# Mutating a minibinder against an eL8-family protein

The starting design is a helical minibinder of 70 residues that the model cannot place reliably on its target, a ribosomal protein eL8/eL30/eS12/Gadd45 domain-containing protein from Bacillota. All structures and binding effects described here are computed, not measured in a laboratory.

Target sequence: MISELASQEKVIGVKQSRKAIRESRAARVYLACDADPAITEPVAESCQAAGIPVETDYTMTQLGQACRITVGASVVAVLEK

Starting design: GPNEGLLSAEELRRVVLSAIRIIKSLMEQSSSEKEDIEIQRIATLIINYLVRRYGKDNPEIVKLFYREIF

The predicted pose of the binder on its target:
């Protein structure tokens, strides 16, 4: 359940999430199941290479609602504590 | 309030593209996780405002924001 996402320290969006992955600050990444694969596939590859768990069960609307973003979100990265 | 404050579709596209450009520049210049989170918070406020006010009648700005920012 992604309701816990609202309280977690995170970065939201493709650009911020890719930066967090590169900098080894991402503990878990959410990729929206209905986002454009051109956006999500490169992120998934980076996560796989870095051994970062990926969640794909949620839509852009669901991720946006959990993060309080009305436009929706394609990628969310939860940060290491 | 009155409709006099509403942007045309062309004006809105220019504002949205400018907002995206500025947000990306701030993200590129950021030197810390704290700055990243602050920029994200500001971007979220701006984007939520524009999408709330214009997104129903201008769905393309929604696509631009999640393609480019979120």
């Amino acid at each position: 359940m992604i309701s816990e996402l609202a309280s977690q320290e995170k970065v939201i969006g493709v650009k911020q999430s890719r930066k967090a992955i590169r900098e080894s600050r991402a503990a878990r990444v959410y990729l929206a199941c209905d986002a454009d694969p051109a956006i999500t596939e490169p992120v998934a590859e980076s996560c796989q290479a870095a051994g970062i768990p990926v969640e794909t069960d949620y839509t852009m609307t669901q991720l946006g609602q959990a993060c309080r973003i009305t436009v929706g979100a394609s990628v969310v990265a939860v940060l290491e504590k | 309030g009155p409709n006099e404050g509403l942007l045309s579709a062309e004006e809105l596209r220019r504002v949205v593209l400018s907002a995206i450009r500025i947000i990306k520049s701030l993200m590129e210049q950021s030197s810390s996780e704290k700055e990243d989170i602050e920029i994200q918070r500001i971007a979220t406020l701006i984007i939520n405002y524009l999408v709330r006010r214009y997104g129903k009648d201008n769905p393309e700005i929604v696509k631009l924001f999640y393609r480019e920012i979120f």

Each variant makes one mutation in the template, the best binder design so far, and is compared with it.

## I37L

What happens when Ile37, in the binder's second helix, becomes leucine?

The mutation is predicted to boost binding. The binder now takes a definite position, with Leu37 resting against target Leu79. The two isomers are similarly hydrophobic, so the gain may come from leucine's shape or its greater preference for helices. This variant becomes the template.

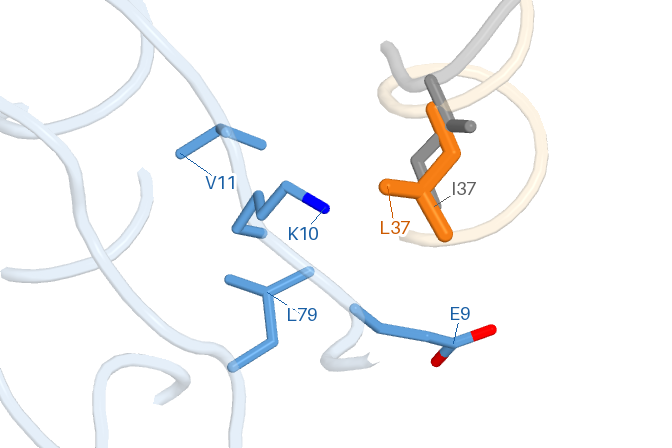
I37L is shown with the old side chain in gray, the new one in orange, and target Glu9, Lys10, Val11 and Leu79 in blue. Only one of the repeated predictions is pictured each time, with dashes for its possible hydrogen bonds; the text counts only contacts that most of the models share.

## I47L

How does the same exchange fare at Ile47, farther along that helix?

It is expected to reduce affinity, and Ile47 stays. Isoleucine nestles against target Ile69 and Val71, whereas leucine only grazes them. Binder Phe70 also loses target Ile69, and binder Asp36 loses a backbone hydrogen bond to target Gln16. This hydrophobic patch seems to prefer isoleucine's branching.

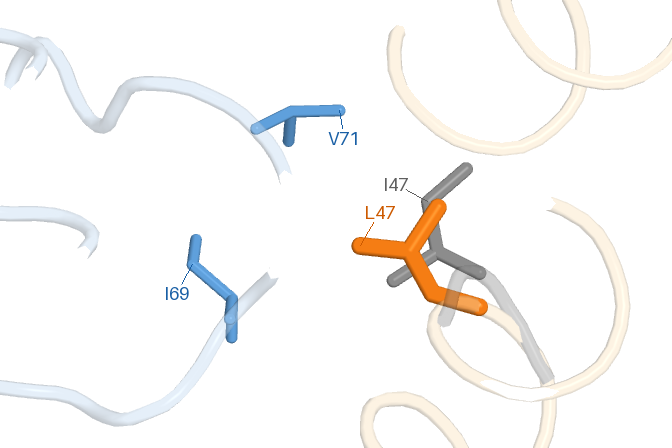
I47L is shown beside target Ile69 and Val71.

## F70I

What follows from replacing Phe70, in the binder's terminal loop, with isoleucine?

The variant is far less likely to bind, by the model, and is dropped. Phe70 lies against target Ile12, Gly13 and Ile69, while its backbone hydrogen-bonds to those of Val14 and Lys15. With isoleucine, the binder's placement becomes uncertain, suggesting that the broad ring helps anchor it.

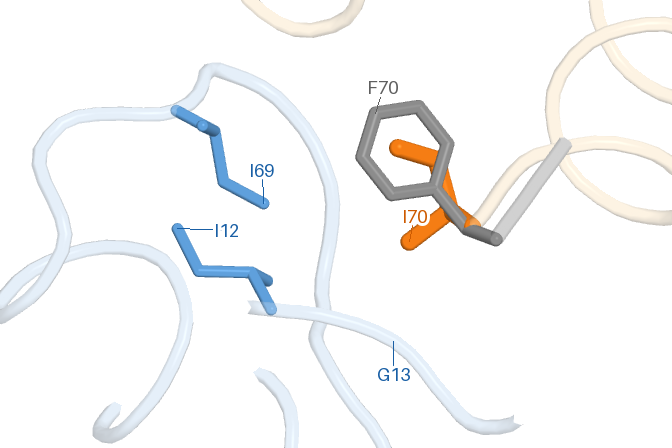
F70I is shown with target Ile12, Gly13 and Ile69.

## T44I

What does isoleucine do in place of the second helix's Thr44?

The predicted effect is about neutral, so the template keeps threonine. Thr44 skims target Ile12 and Arg68, while the more hydrophobic Ile44 settles against Ile69. Binder Met27 and Glu28 gain contacts with target Lys15, but binder Ile47 loses target Ile69 and Phe70 loses its hydrogen bond to target Val14. Gains and losses may cancel.

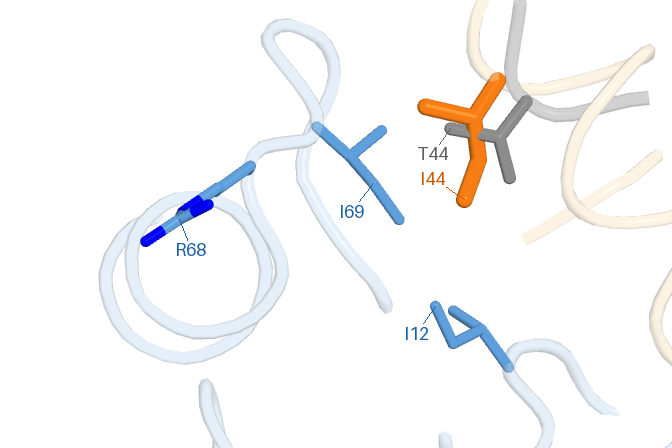
T44I is shown near target Ile12, Arg68 and Ile69.

## Q40F

How does the binder respond when Gln40, in its second helix, becomes phenylalanine?

The mutation is predicted to diminish binding sharply and is not kept. Gln40 lies along target Val11 and Ile12 and hydrogen-bonds to the strand's backbone at Lys10 and Ile12. A phenyl ring cannot make those bonds, which may be why the variant has no dependable placement.

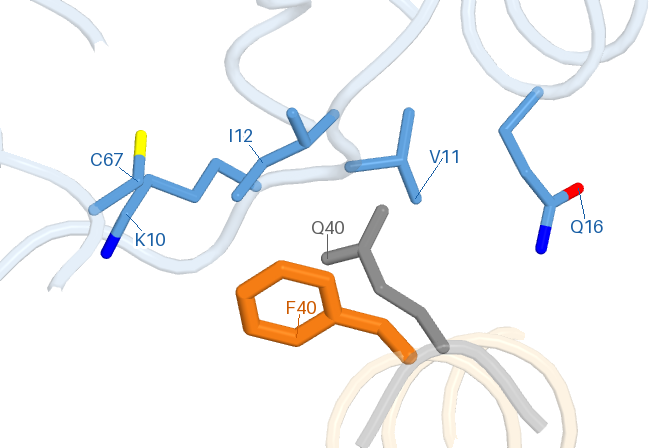
Q40F is shown with target Lys10, Val11, Ile12, Gln16 and Cys67.

## L37Q

What if the binder's Leu37 becomes glutamine?

The predicted effect is strongly negative, and leucine remains. Leu37 meets target Leu79, but with glutamine the model cannot settle on a bound arrangement. A polar amide is probably a poor partner for that hydrocarbon side chain.

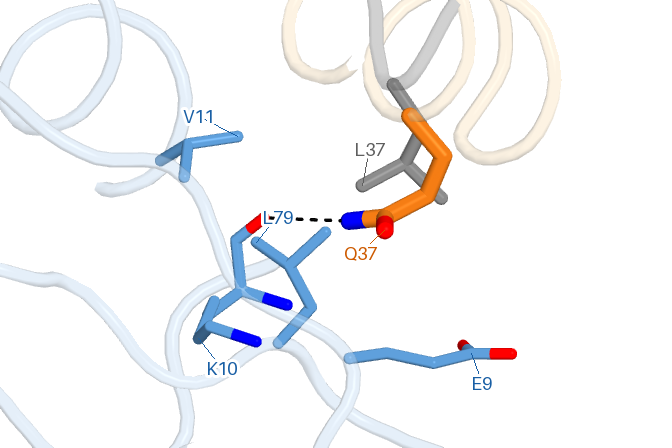
L37Q is shown beside target Glu9, Lys10, Val11 and Leu79.

## V51A

What comes of changing Val51, in the second helix, to alanine?

This is expected to enhance affinity greatly, and the variant becomes the template. Both residues only brush target Thr70 and Val71. Elsewhere, binder Leu37 gains contact with target Glu9, and binder Asp36 loses its backbone hydrogen bond to target Gln16. These contacts do not explain so large a gain; alanine may stabilize the helix or ease its approach to the target loop.

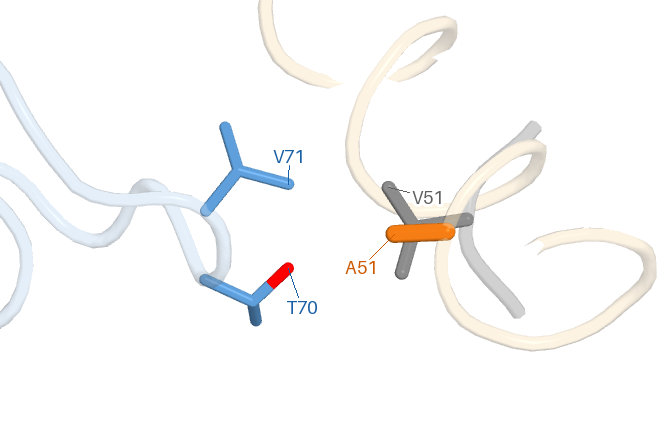
V51A is shown next to target Thr70 and Val71.

## I69R

How does arginine fare in place of the binder's own Ile69, in its third helix?

By the model, the variant is much less likely to bind, so it is set aside. The isoleucine makes only glancing contact with target Lys15, yet arginine leaves the binder without a reliable position. Repulsion from that lysine, or crowding by the longer side chain, could be responsible.

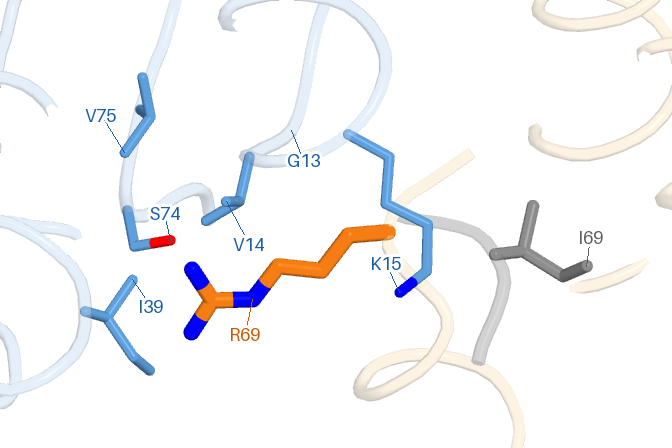
The I69R variant is laid onto the template's pose, near target Gly13, Val14, Lys15 and Ser74.

## Q40F with Ala51

What does phenylalanine at binder position 40 do now that the template carries Ala51?

It is again expected to reduce affinity greatly, and Gln40 stays. This time the model places the ring against target Val11, Ile12 and Gln16, but glutamine's hydrogen bonds are gone. Binder Glu33 also loses target Leu79, and binder Phe70 loses target Ile69. Nonpolar contact apparently cannot replace bonding to the strand's backbone.

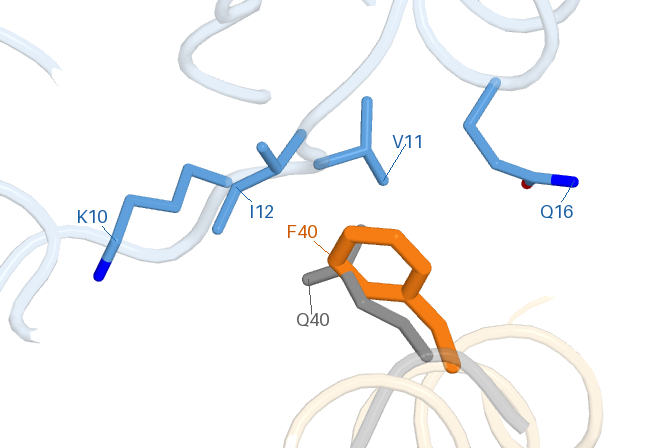
Q40F is shown with target Lys10, Val11, Ile12 and Gln16.

## F70L

What happens with leucine in place of the binder's terminal Phe70?

Binding is predicted to diminish steeply, so the template is unchanged. Leucine retains contact with target Ile12 and the backbone bond to Val14, but loses Ile69 and the bond to Lys15. New contacts from binder Tyr66 to target Gly72 and Ala73 do not compensate. Leucine seems too small to span the site.

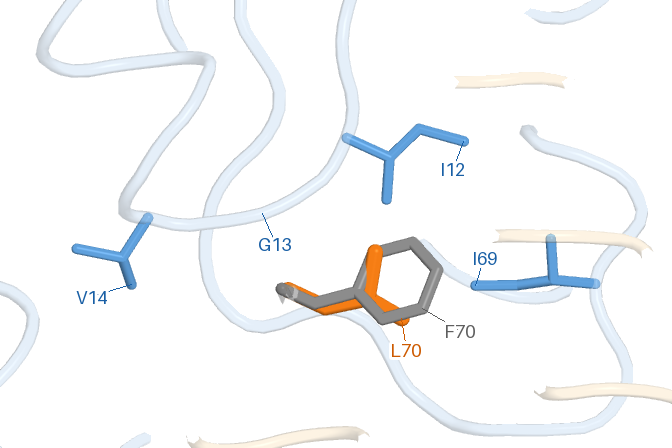
F70L is shown among target Ile12, Gly13, Val14 and Ile69.

## M27R

What is the effect of turning Met27, in the binder's first helix, into arginine?

The predicted effect is positive, and Arg27 joins the template. Methionine hardly reaches target Gln16, whereas arginine rests against it; binder Tyr66 also gains contact with target Ala73. A long side chain with a polar tip plausibly suits the glutamine, although no hydrogen bond between them is predicted.

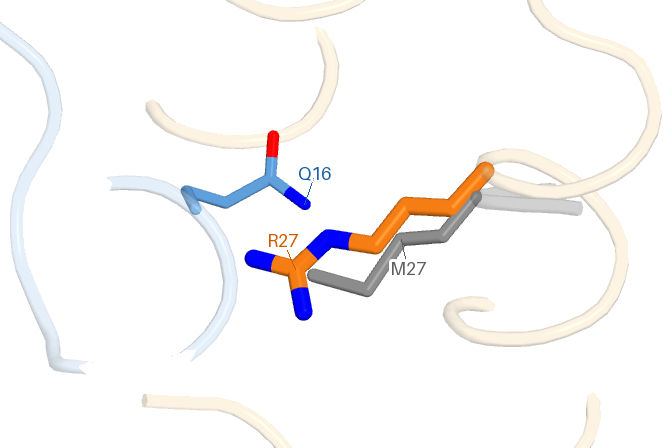
M27R is shown beside target Gln16.

## A51L

How does leucine compare with alanine at binder position 51?

It makes the design far less likely to bind, by the model, and Ala51 stays. Leucine presses against target Thr70 and Val71, which alanine only brushes. Binder Ile47 gains target Ile69, while Tyr66 loses target Ala73. Since alanine outperforms both valine and leucine, bulk here may disturb the helix's seating despite adding contact.

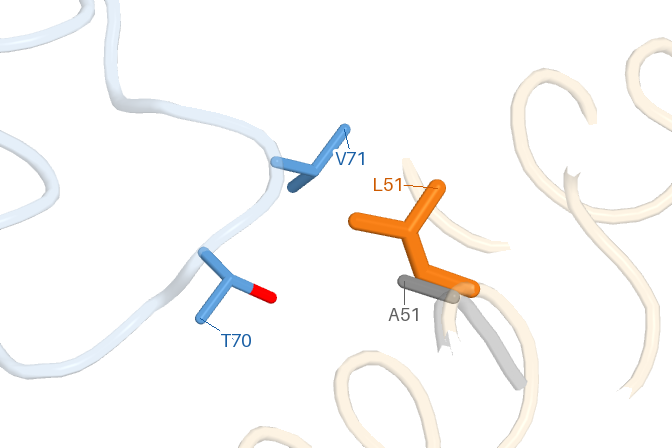
A51L is shown next to target Thr70 and Val71.

## E33P

What if Glu33, early in the second helix, becomes proline?

The predicted effect is strongly negative, and the mutation is discarded. Glu33 contacts target Arg25 and Leu79 and forms a salt bridge with Arg25, though it sits near the like-charged Glu9. Proline keeps only the contact with Arg25, without the bridge. Binder Gln40 loses its bond to target Lys10 and its packing against Ile12, and binder Thr44 loses target Ile69. Proline's rigid backbone may shift the helix.

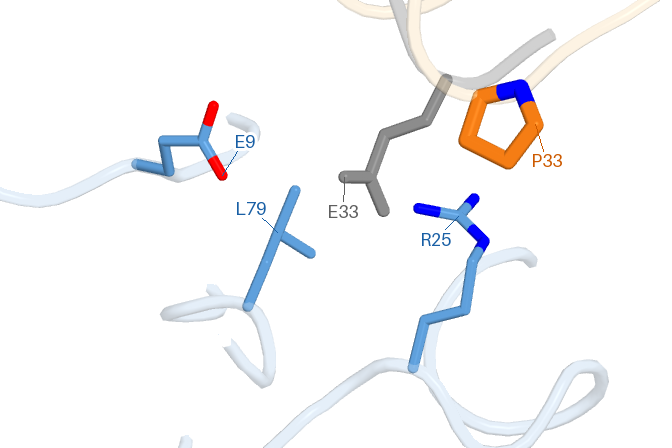
E33P is shown with target Glu9, Arg25 and Leu79.

## F70L with Arg27

How does leucine at binder position 70 fare with Arg27 in the template?

It is expected to reduce affinity substantially, so Phe70 remains. The backbone bonds to target Val14 and Lys15 survive this time, as does contact with Ile12, but target Ile69 is again lost. This points to the ring's reach as important in its own right.

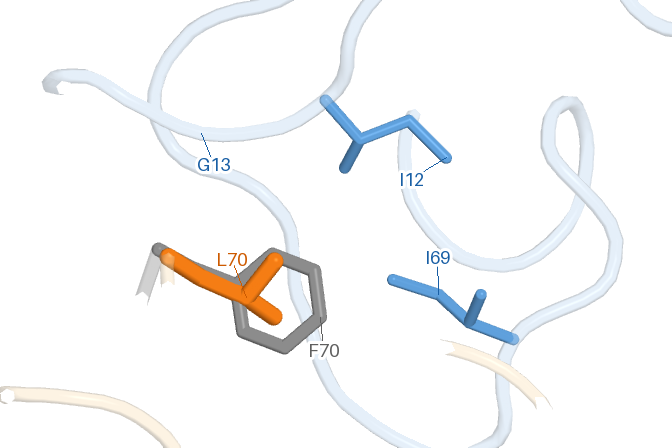
F70L is shown near target Ile12, Gly13 and Ile69.

## L37H

What does histidine do in place of the binder's Leu37?

It is predicted to diminish binding and is not adopted. Leucine lies against target Glu9 and Leu79, while histidine finds no lasting partner. Binder Glu33 also loses target Leu79, and binder Ile47 loses target Val71. As with glutamine, a more polar side chain seems ill suited here.

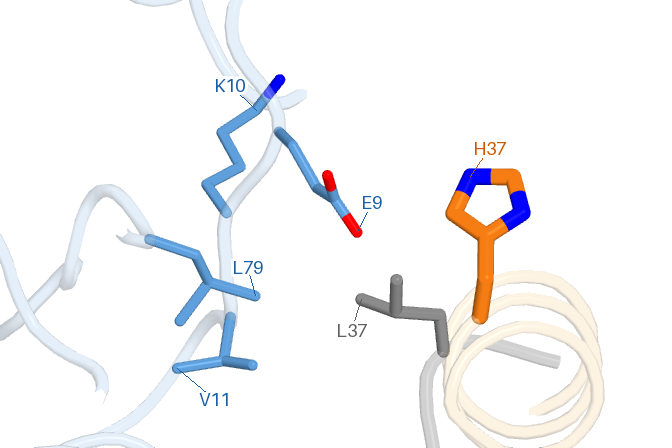
L37H is shown beside target Glu9, Lys10, Val11 and Leu79.

## E33V

What happens when the binder's Glu33 becomes valine?

Predicted binding is essentially unchanged, and the template keeps glutamate. Valine still touches target Arg25, giving up the salt bridge and the Leu79 contact but also removing a like charge near Glu9. These effects may balance, which suggests that proline's penalty involves more than the lost bridge.

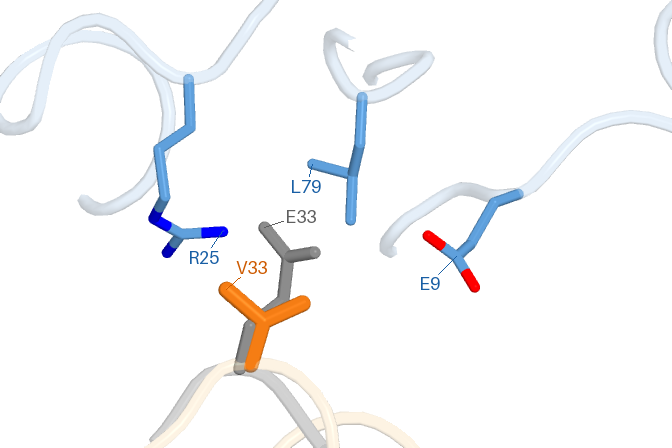
E33V is shown with target Glu9, Arg25 and Leu79.

## The resulting design

The best design overall carries I37L, V51A and M27R. By the model, it is far more likely to bind than the start, and its interface is predicted with confidence.

Final sequence: GPNEGLLSAEELRRVVLSAIRIIKSLREQSSSEKEDLEIQRIATLIINYLARRYGKDNPEIVKLFYREIF

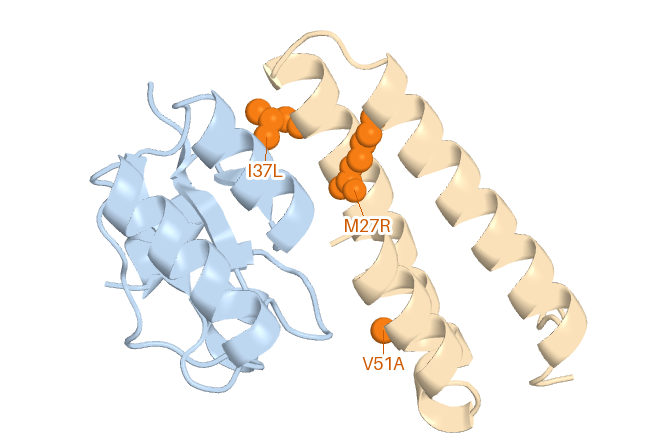
The whole final complex is shown with the target in pale blue, the binder in pale orange, and the side chains changed by M27R, I37L and V51A as orange spheres.

## What this target wants from a binder

The predictions favor an interface built on the binder's second helix. Leu37 supplies a suitably shaped hydrophobic partner for target Leu79, Gln40 offers an amide to the backbone of target Lys10 and Ile12, and Ile47 fits against target Val71. Position 51 does best small, while position 33 accepts glutamate or valine and position 44 threonine or isoleucine.

Beyond that helix, the model prefers a long, polar Arg27 beside target Gln16 and an aromatic Phe70 spanning target Ile12 and Ile69. Other modelled contacts go untested by mutation: binder Asp36 forms a salt bridge with target Lys19, Asn48 hydrogen-bonds to target Arg68 and Thr70, and Tyr66 lies against target Val71 and Ala73 while bonding to the Ser74 backbone.

On the binder, the predictions disfavor proline at 33, polar residues at 37, phenylalanine at 40, leucine at 47, bulk at 51, arginine at 69 and smaller aliphatic side chains at 70.